# A minibinder against a DUF302 domain from Tepidibacillus

A histidine sat in the middle of the site, on a helix that also carried an aspartate, a glutamate and a lysine. Our target was a DUF302 domain-containing protein from Tepidibacillus, possibly just one domain of it, and our binder was a helical miniprotein of 83 residues.

Target sequence: MKHFEYVVPSNKGFEQTIEAIDAELKKIAFKIVARIDIHNNILNKGYDFKKKVSVLEVCNAGEAYEILSLGNEVSIFLPCKITVTEEDGNVNIRMPRPTFLLNQYEKEEWNKTADHVESLMINVMDEAAK

Starting binder: SMRELERLSRELYLLMLERQKSAGEAGRKVARNFAAIVARAMAAENMEEYEALKAEMARMITDAELRGLLDRFDAVYREIPRQ

Structure prediction before any mutation:
């Protein structure tokens, strides 16, 4: 098990999981600002693909404002990314840990912000997966 | 201001996490749940919802420093005009 990601299996179907994530994010003023259904892109090109893979780009304007005010280099990790996958009836939610991504810069304010955001997203993922 | 409220929410989380440090993963889970309640309070659409969430925060607080931060959070929240 690698510390760079958080993973939780979902007890819901694929689309129901995404809907639950959206509902939990709204409770804390986060939004899904983009959704990319990678499996559709693959299928549209004629490949035989038996999985579902969605990428959810998740943002809170206040959090983005705070972190980008500290420096532009973190822009490569924004917005926060949550993925939902389905294979053989198994649905999983994954996220790269903000603490892993941002602690590389060794800045206390970024470490604090990353820890806080990661905590909020883990709660979203855990609640959505129930 | 909204910026001050966001700072206080982060401070509330970090202090709760510190208080839960010796409890390991269980303590981290308590701090995560607390942060979620604080974030929901910031996003509340009316005072009834806010007061309920503040009461949940208060029930989780066991020391004076956290209570002082909550009081500051509450004061700042009440200063922000409703939309």
């Amino acid at each position: 098990m690698k510390h760079f990601e958080y993973v939780v299996p979902s007890n819901k179907g694929f689309e129901q999981t995404i809907e639950a994530i959206d509902a939990e994010l709204k409770k804390i003023a986060f939004k899904i600002v983009a959704r990319i259904d990678i499996h559709n892109n693959i299928l549209n090109k004629g490949y035989d693909f038996k999985k579902k893979v969605s990428v959810l780009e998740v943002c809170n304007a206040g959090e983005a404002y705070e972190i980008l005010s500290l420096g532009n280099e973190v822009s490569i990790f924004l917005p926060c990314k949550i993925t939902v996958t389905e294979e053989d009836g198994n649905v999983n939610i994954r996220m790269p840990r903000p603490t892993f991504l941002l602690n590389q810069y060794e800045k206390e304010e970024w470490n604090k912000t990353a820890d806080h955001v990661e905590s909020l997203m883990i709660n979203v993922m855990d609640e959505a997966a129930k | 201001s909204m910026r001050e409220l966001e700072r206080l929410s982060r401070e509330l989380y970090l202090l709760m996490l510190e208080r839960q440090k010796s409890a390991g993963e269980a303590g981290r889970k308590v701090a995560r749940n607390f942060a979620a309640i604080v974030a929901r309070a910031m996003a509340a659409e009316n005072m009834e919802e806010y007061e309920a969430l503040k009461a949940e925060m208060a029930r989780m607080i066991t020391d004076a420093e956290l209570r002082g931060l909550l009081d500051r959070f509450d004061a700042v929240y009440r200063e922000i005009p409703r939309q």

That histidine was the target's H116. The binder's helix 1 lay across it and reached the target's G62 and E66, while helix 2 met the target's K27, I28, S119, I122 and N123. Every structure and binding effect here was computed, and however believable, none was measured.

A script chose the edits, all in the binder. Each design was built on the best so far, which I will call the reference, and compared with it.

## Helix 1 and the target's acidic residues

We began with S9T/L17F. The binder's S9 only grazed the target's H116, and L17 did the same at the target's D115. This design underperformed in silico. It had no reliable placement on the target, so the contacts could not tell us why.

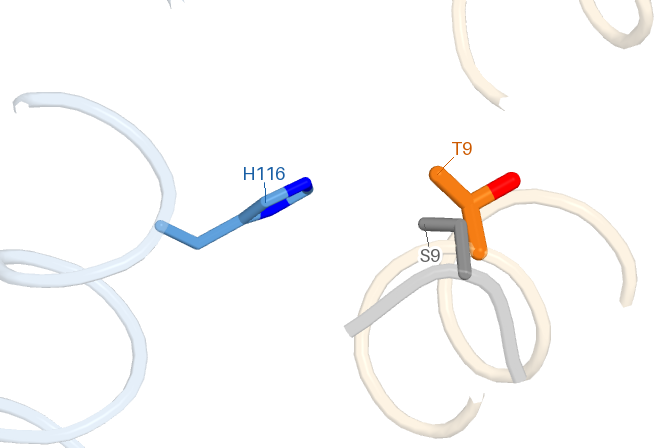
S9T near the target's H116, with the old side chain in gray, the new one in orange and target residues in blue. In every panel, a dashed line is a polar contact in that particular model; only those that persist from model to model count as bonds in the text.

Design 2 carried R28Y/A31Q. The binder's R28 formed a salt bridge with the target's D115, and A31 had no lasting partner. By the model, binding became much less likely, and the pose was uncertain. Tyrosine cannot supply arginine's positive charge, which may have mattered, although the glutamine could also have contributed.

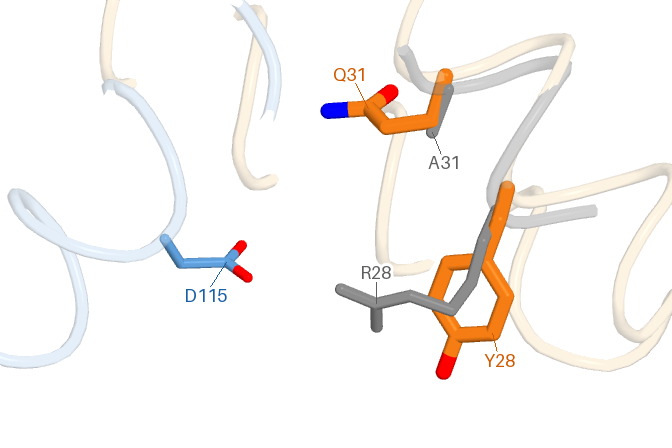
R28Y/A31Q, drawn with the target's D115.

Next came R3Y/R10P/L14V. R3 lay against the target's Y65 and paired with its E66. R10 paired with the target's E109 and rested on K112 and H116, and L14 also leaned on that lysine. The modelled interface deteriorated sharply, leaving no dependable pose. Both arginines' salt bridges were forfeited, and a mid-helix proline probably disturbed the backbone as well.

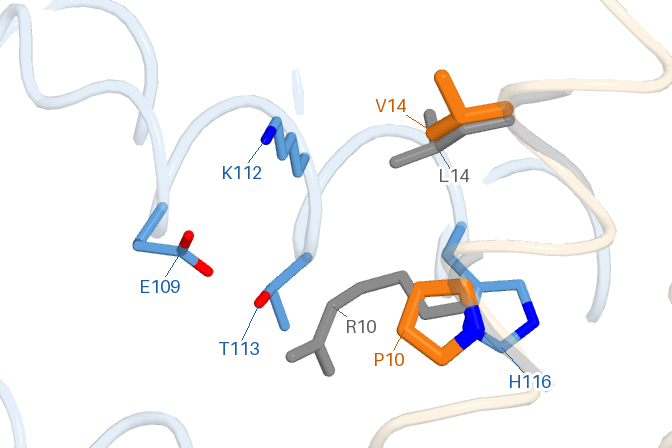
R10P/L14V laid onto the earlier design's pose, beside the target's E109, K112, T113 and H116.

Design 4 was E6N/L17K. E6 sat against the target's G62, close to the like charge of its E66, and L17 skimmed the target's D115. This pair outperformed the starting binder in silico and became the reference. N6 hardly reached G62, while K17 lay along D115 and formed a salt bridge with it. Relieving a repulsion and adding an attraction could each have helped.

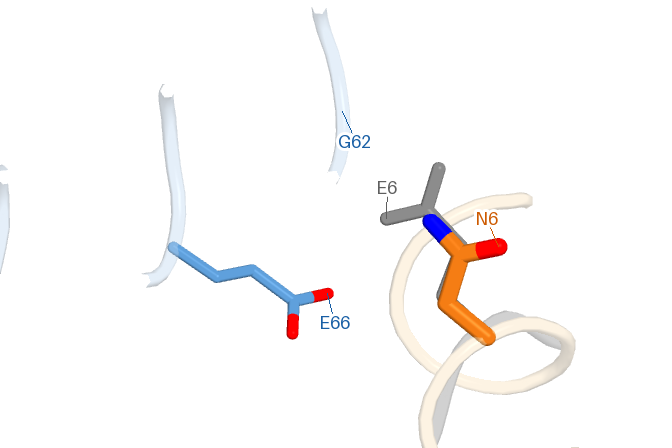
E6N beside the target's G62 and E66.

## The I28 patch and the H116 face

On helix 2 we had R32Y/R40Q/A43Y. R32 rested on the target's S119 and I122, R40 on its K27, and A43 on its I28. The result was far less likely to bind, by the model, and the binder shifted. Y32 hydrogen-bonded to the target's E24 and met I28, N123 and V124, while Q40 brushed the target's K27 and Y43 lay on its A29. The binder's R7 gained a salt bridge to the target's E66, but Y13 lost its hydrogen bond to the target's D115, and R10 left its K112. The new contacts apparently did not repay those losses at the center.

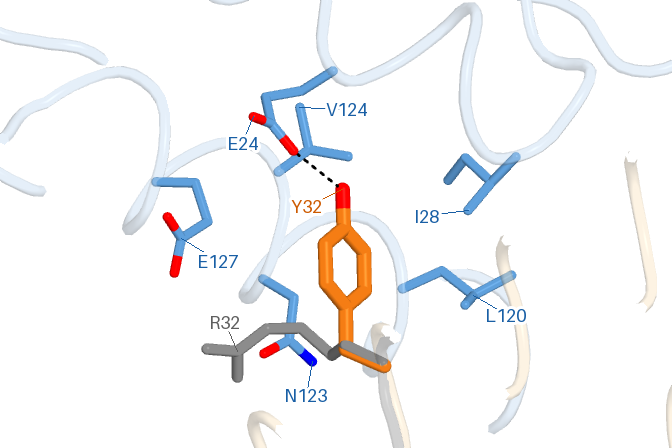
R32Y with the old binder laid onto the new pose, near the target's E24, I28, N123 and V124.

Design 6 introduced R10H/Y13L. In the reference, R10 stretched across the target's K112, T113 and H116. Y13 hydrogen-bonded to the target's D115 and covered it along with H116 and S119. In silico, the design underperformed badly, and its position could not be trusted. Histidine lacks arginine's reach, and leucine has neither a ring nor a hydroxyl, so either edit might have been costly.

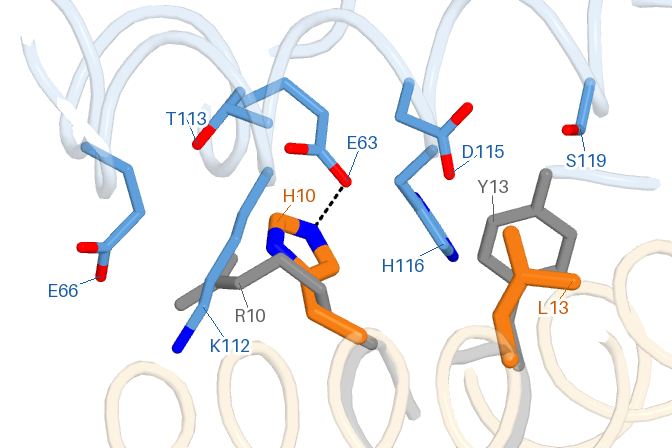
R10H/Y13L among the target's K112, T113, D115, H116 and S119.

R10Y/Y13E/A39Y changed those same residues around the target's H116, plus A39, which nestled against the target's I28. We saw a large deterioration in the modelled interface, with no clear pose. Glutamate at 13 would face the target's negative D115, and a tyrosine may have been too bulky for the alanine's space.

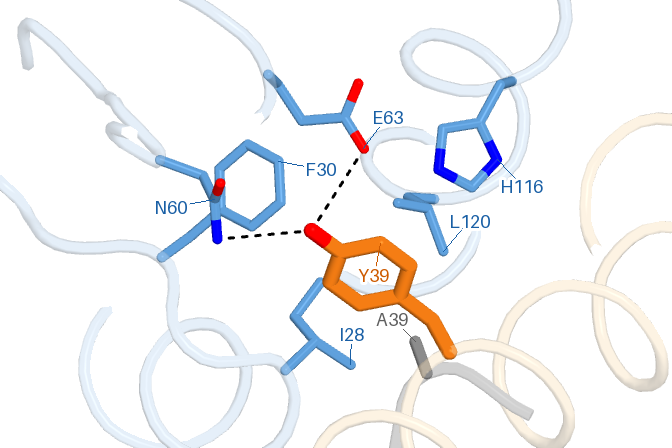
A39Y with the target's I28, F30, H116 and L120 among the residues drawn.

Then came S9T/R10N, replacing a serine at the fringe of the target's H116 and the arginine spanning its K112, T113 and H116. The model made binding much less likely. T9 kept the same faint touch, whereas N10 retained only H116. Lost reach at position 10 seemed the simplest explanation, though S9T was never tested alone.

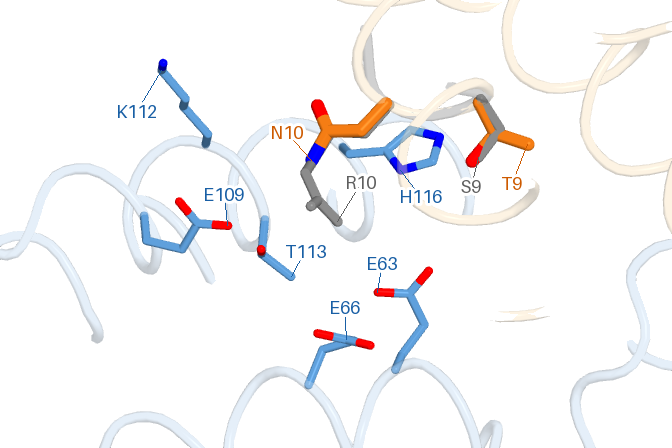
S9T/R10N near the target's E109, K112, T113 and H116.

## The contacts with E66 and D115

In design 9, the edits were N6R/S22P. N6 just reached the target's G62, and S22 sat in a loop with no regular target contact. The modelled interface improved, and both edits were carried forward. R6 extended over the target's G62, E63 and E66 and formed a salt bridge with E66, while P22 remained out of contact. A long cation plausibly suited this acidic patch, but the proline may also have helped by stiffening the loop.

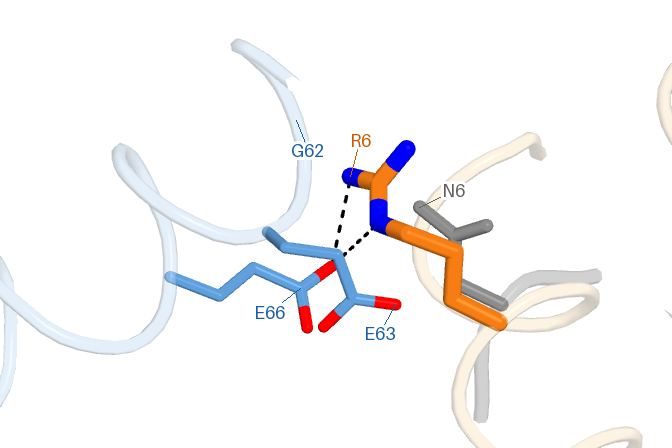
N6R beside the target's G62, E63 and E66.

Design 10 combined K17E/R32Y. K17 was paired with the target's D115, and R32 lay over its S119 and I122. This one underperformed the reference by a wide margin in silico, and no convincing pose emerged. The charge reversal would turn attraction to D115 into repulsion, though Y32, seen earlier in the shifted binder, was also a suspect.

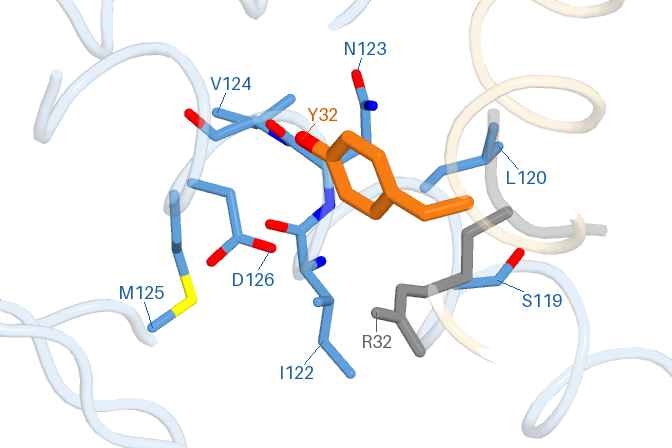
R32Y laid onto the earlier design's pose, with the target's S119, L120, I122 and N123 among the residues drawn.

With R6T/R40W, we replaced the arginine that covered the target's G62, E63 and E66, and the one resting on its K27. The modelled interface deteriorated greatly. T6 only skimmed the acidic patch, W40 kept the K27 contact, and the binder's A36 lost the target's N123. The binder's R3 settled against the target's Y65, and R7 picked up a salt bridge with its E66. That seemingly did not offset the shorter side chain at 6, the bulkier one at 40, or both.

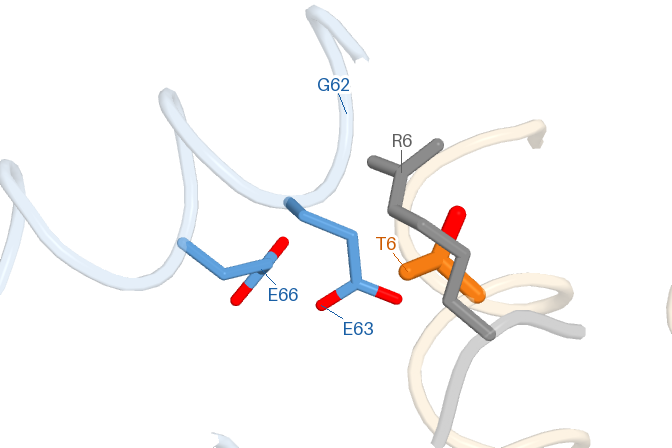
R6T facing the target's G62, E63 and E66.

Design 12 brought R3K/K17H. By now R3 touched the target's Y65 and E66 only lightly, and K17 held its salt bridge to the target's D115. Binding was far less likely, by the model. Neither new residue kept a steady contact. Histidine is shorter than lysine and mostly neutral, which could explain the missing bridge.

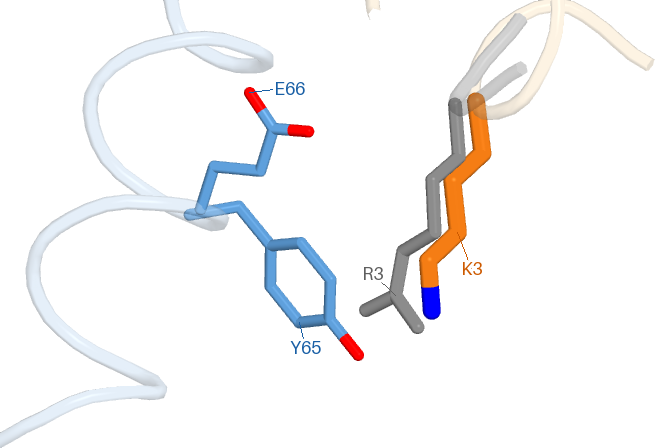
R3K near the target's Y65 and E66.

R3A/K17H revisited the same light contact with the target's Y65 and E66 and the same bridge to its D115. It too underperformed heavily in silico. A3 grazed E66 and H17 again found no partner, although the binder's R6 gained a hydrogen bond to the target's N60 and a salt bridge to its E63. The shared K17H was the likelier cause, but both designs also gave up R3.

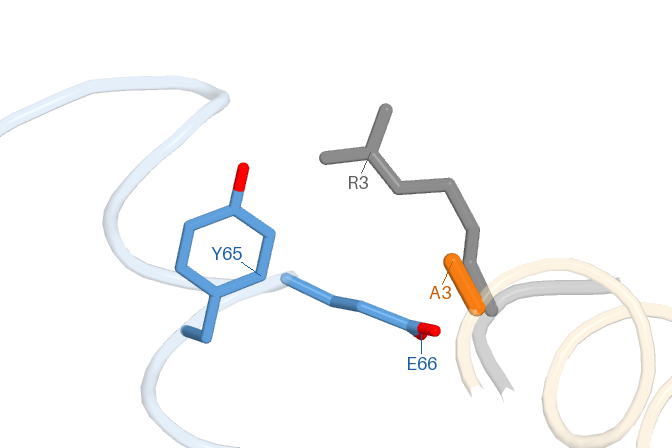
R3A near the target's Y65 and E66.

## The alanines of helix 2

Design 14 was L14W/A35T/A43D. L14 leaned on the target's K112, A35 lightly met its H116, S119 and L120, and A43 sat against its I28. The modelled interface suffered a steep deterioration, and the binder had no settled position. Aspartate would bury a charge against isoleucine, and the other edits added bulk, so there were several possible causes.

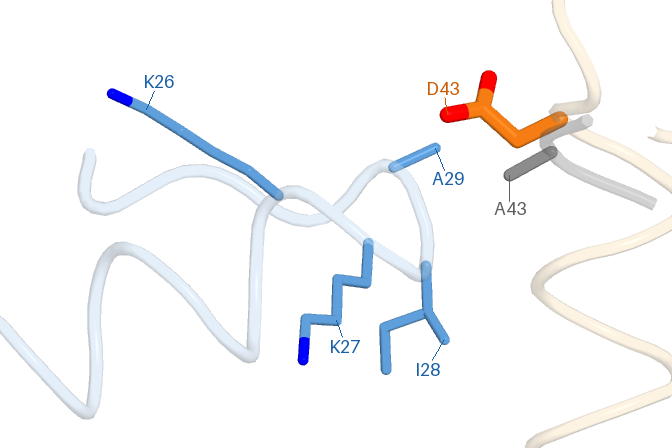
A43D beside the target's K26, K27, I28 and A29.

Next was Y13Q/A36N. Y13 covered the target's D115, H116 and S119, with its hydrogen bond to the aspartate, and A36 rested against the target's N123. By the model, this design was much less likely to bind, and its pose was unresolved. Glutamine can donate a hydrogen bond but lacks a broad ring, which may have mattered, as may crowding at 36.

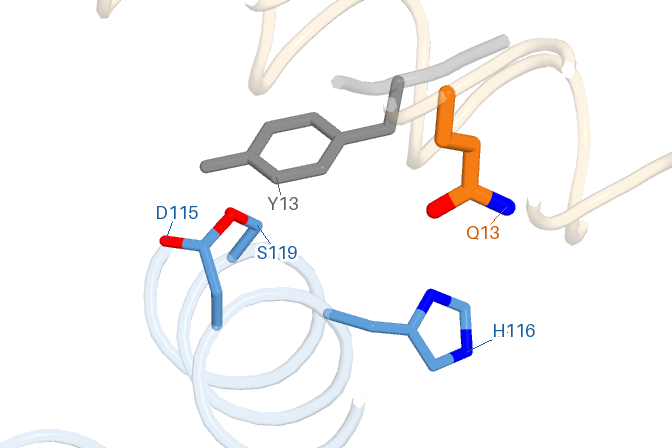
Y13Q with the target's D115, H116 and S119.

R32A/A35R moved an arginine one turn along the helix. R32 had lain on the target's S119 and I122, and A35 had brushed its H116, S119 and L120. The swap underperformed severely in silico, without a credible pose. Net charge was unchanged, so shape was the likelier problem, with a gap at 32, crowding at 35, or both.

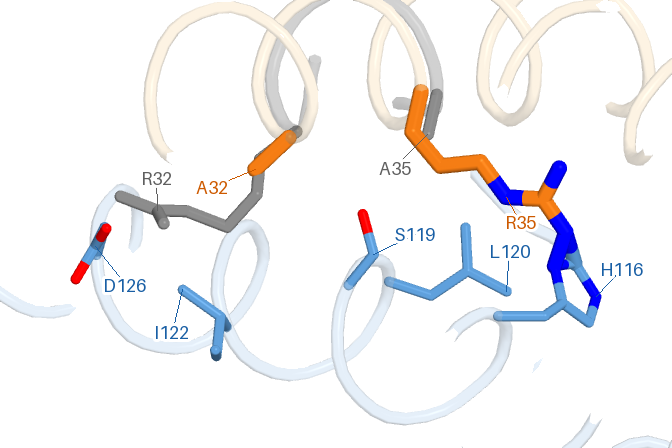
R32A/A35R near the target's H116, S119, L120, I122 and D126.

## The periphery and the G62 edge

Design 17 carried E11D/M42Q/P81A, in helices 1, 2 and 4 respectively. None of the old residues held a steady contact with the target. The modelled interface improved, making this the reference. The new residues made no lasting contact either, but the binder's R10 gained a salt bridge to the target's E109 and a hydrogen bond to T113, while nearing the like charge of K112. The binder's R6 lay less closely against the target's E66 but kept its salt bridge. Any benefit was presumably indirect and could not be assigned to one edit.

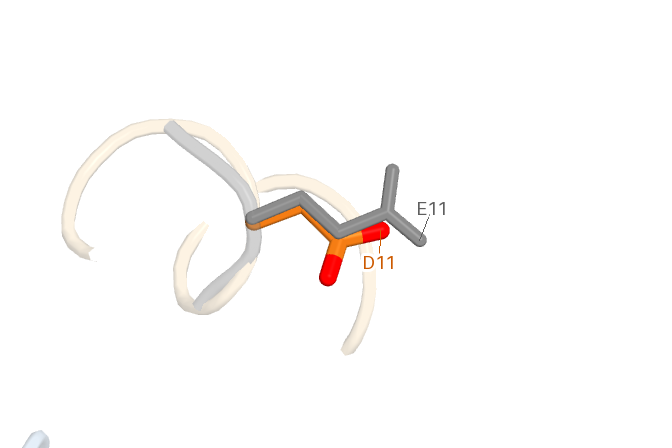
E11D, with no target residue close enough to be drawn.

Then we had R6N/N33Y. R6 rested on the target's G62 and paired with its E66, and N33 just touched the target's N123. The model judged binding less likely. N6 merely brushed the target's G62 and E63, and Y33 found no stable partner. Losing the salt bridge was a plausible cause, consistent with design 9.

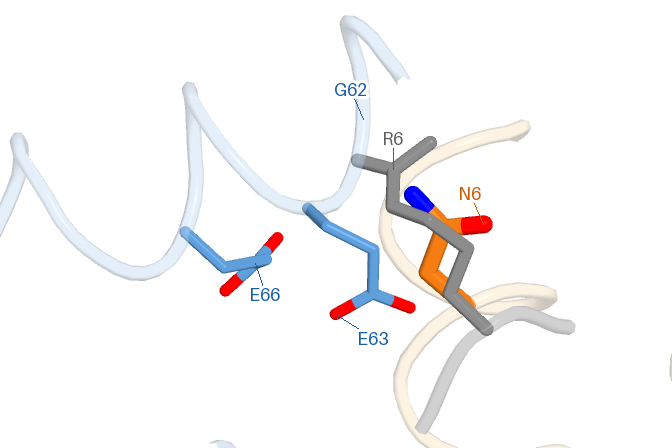
R6N beside the target's G62, E63 and E66.

Design 19 was R6Y/S9A/A35G. R6 had those same contacts with the target's G62 and E66, S9 grazed its H116, and A35 skimmed its H116, S119 and L120. The design underperformed in silico. Y6 covered the target's G62, E63 and E66 without a salt bridge, A9 still grazed H116, and G35 kept only a faint touch on L120. The binder's R3 and R7 moved against the target's Y65 and E66, respectively. Coverage apparently could not replace charge, though glycine may also have loosened helix 2.

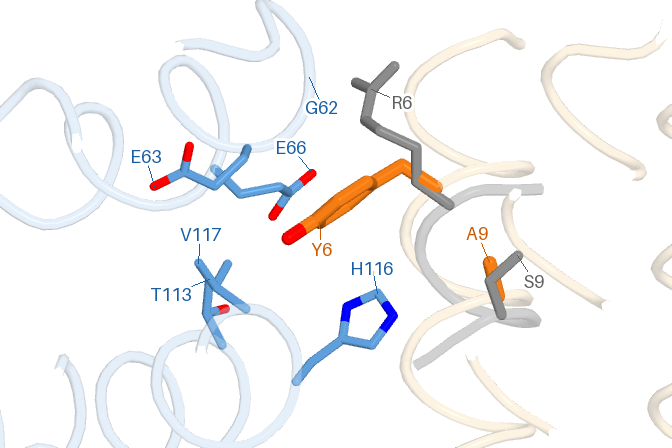
R6Y/S9A with the target's G62, E63, E66, T113, H116 and V117.

## What this target wants

The best overall was design 17, carrying E6R/E11D/L17K/S22P/M42Q/P81A relative to the start. It far outperformed the starting binder in silico, and its interface was predicted with confidence.

Final binder: SMRELRRLSRDLYLLMKERQKPAGEAGRKVARNFAAIVARAQAAENMEEYEALKAEMARMITDAELRGLLDRFDAVYREIARQ

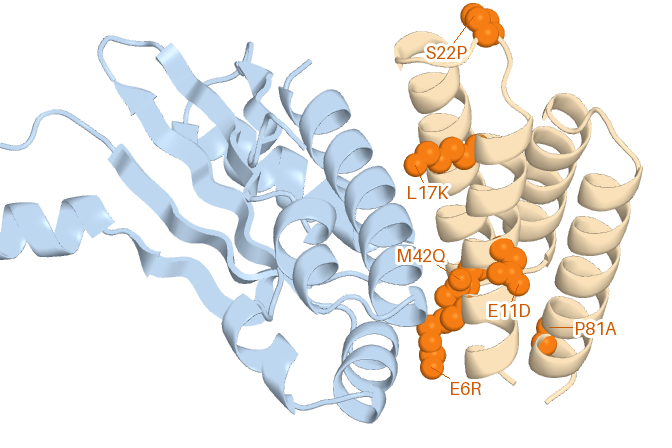
The whole final complex, with the target in pale blue, the binder in pale orange and the side chains that differ from the start as orange spheres.

Because edits always came in groups, the lessons for individual positions were inferences. On helix 1, the predictions favored long, positive side chains facing the target's acids: R3 and R6 at E66, R10 at E109, and K17 at D115. Between them, they favored the binder's Y13, with its ring over the target's H116 and its hydroxyl at D115, and a moderately sized hydrophobic L14 against the target's K112 and D115.

On helix 2, they favored keeping the long R32 over the target's S119 and I122, and R40 against its K27. The closely approaching positions seemed to need small side chains: A36 at the target's N123, A39 at its I28 and L120, and A43 at its I28.

The predictions argued against acidic binder residues facing the target's E66 or D115, shorter or neutral replacements for the binder's R6, R10 and K17, and a proline within helix 1. They also disfavored losing the tyrosine at 13, or putting bulk or charge in place of the interface alanines of helix 2.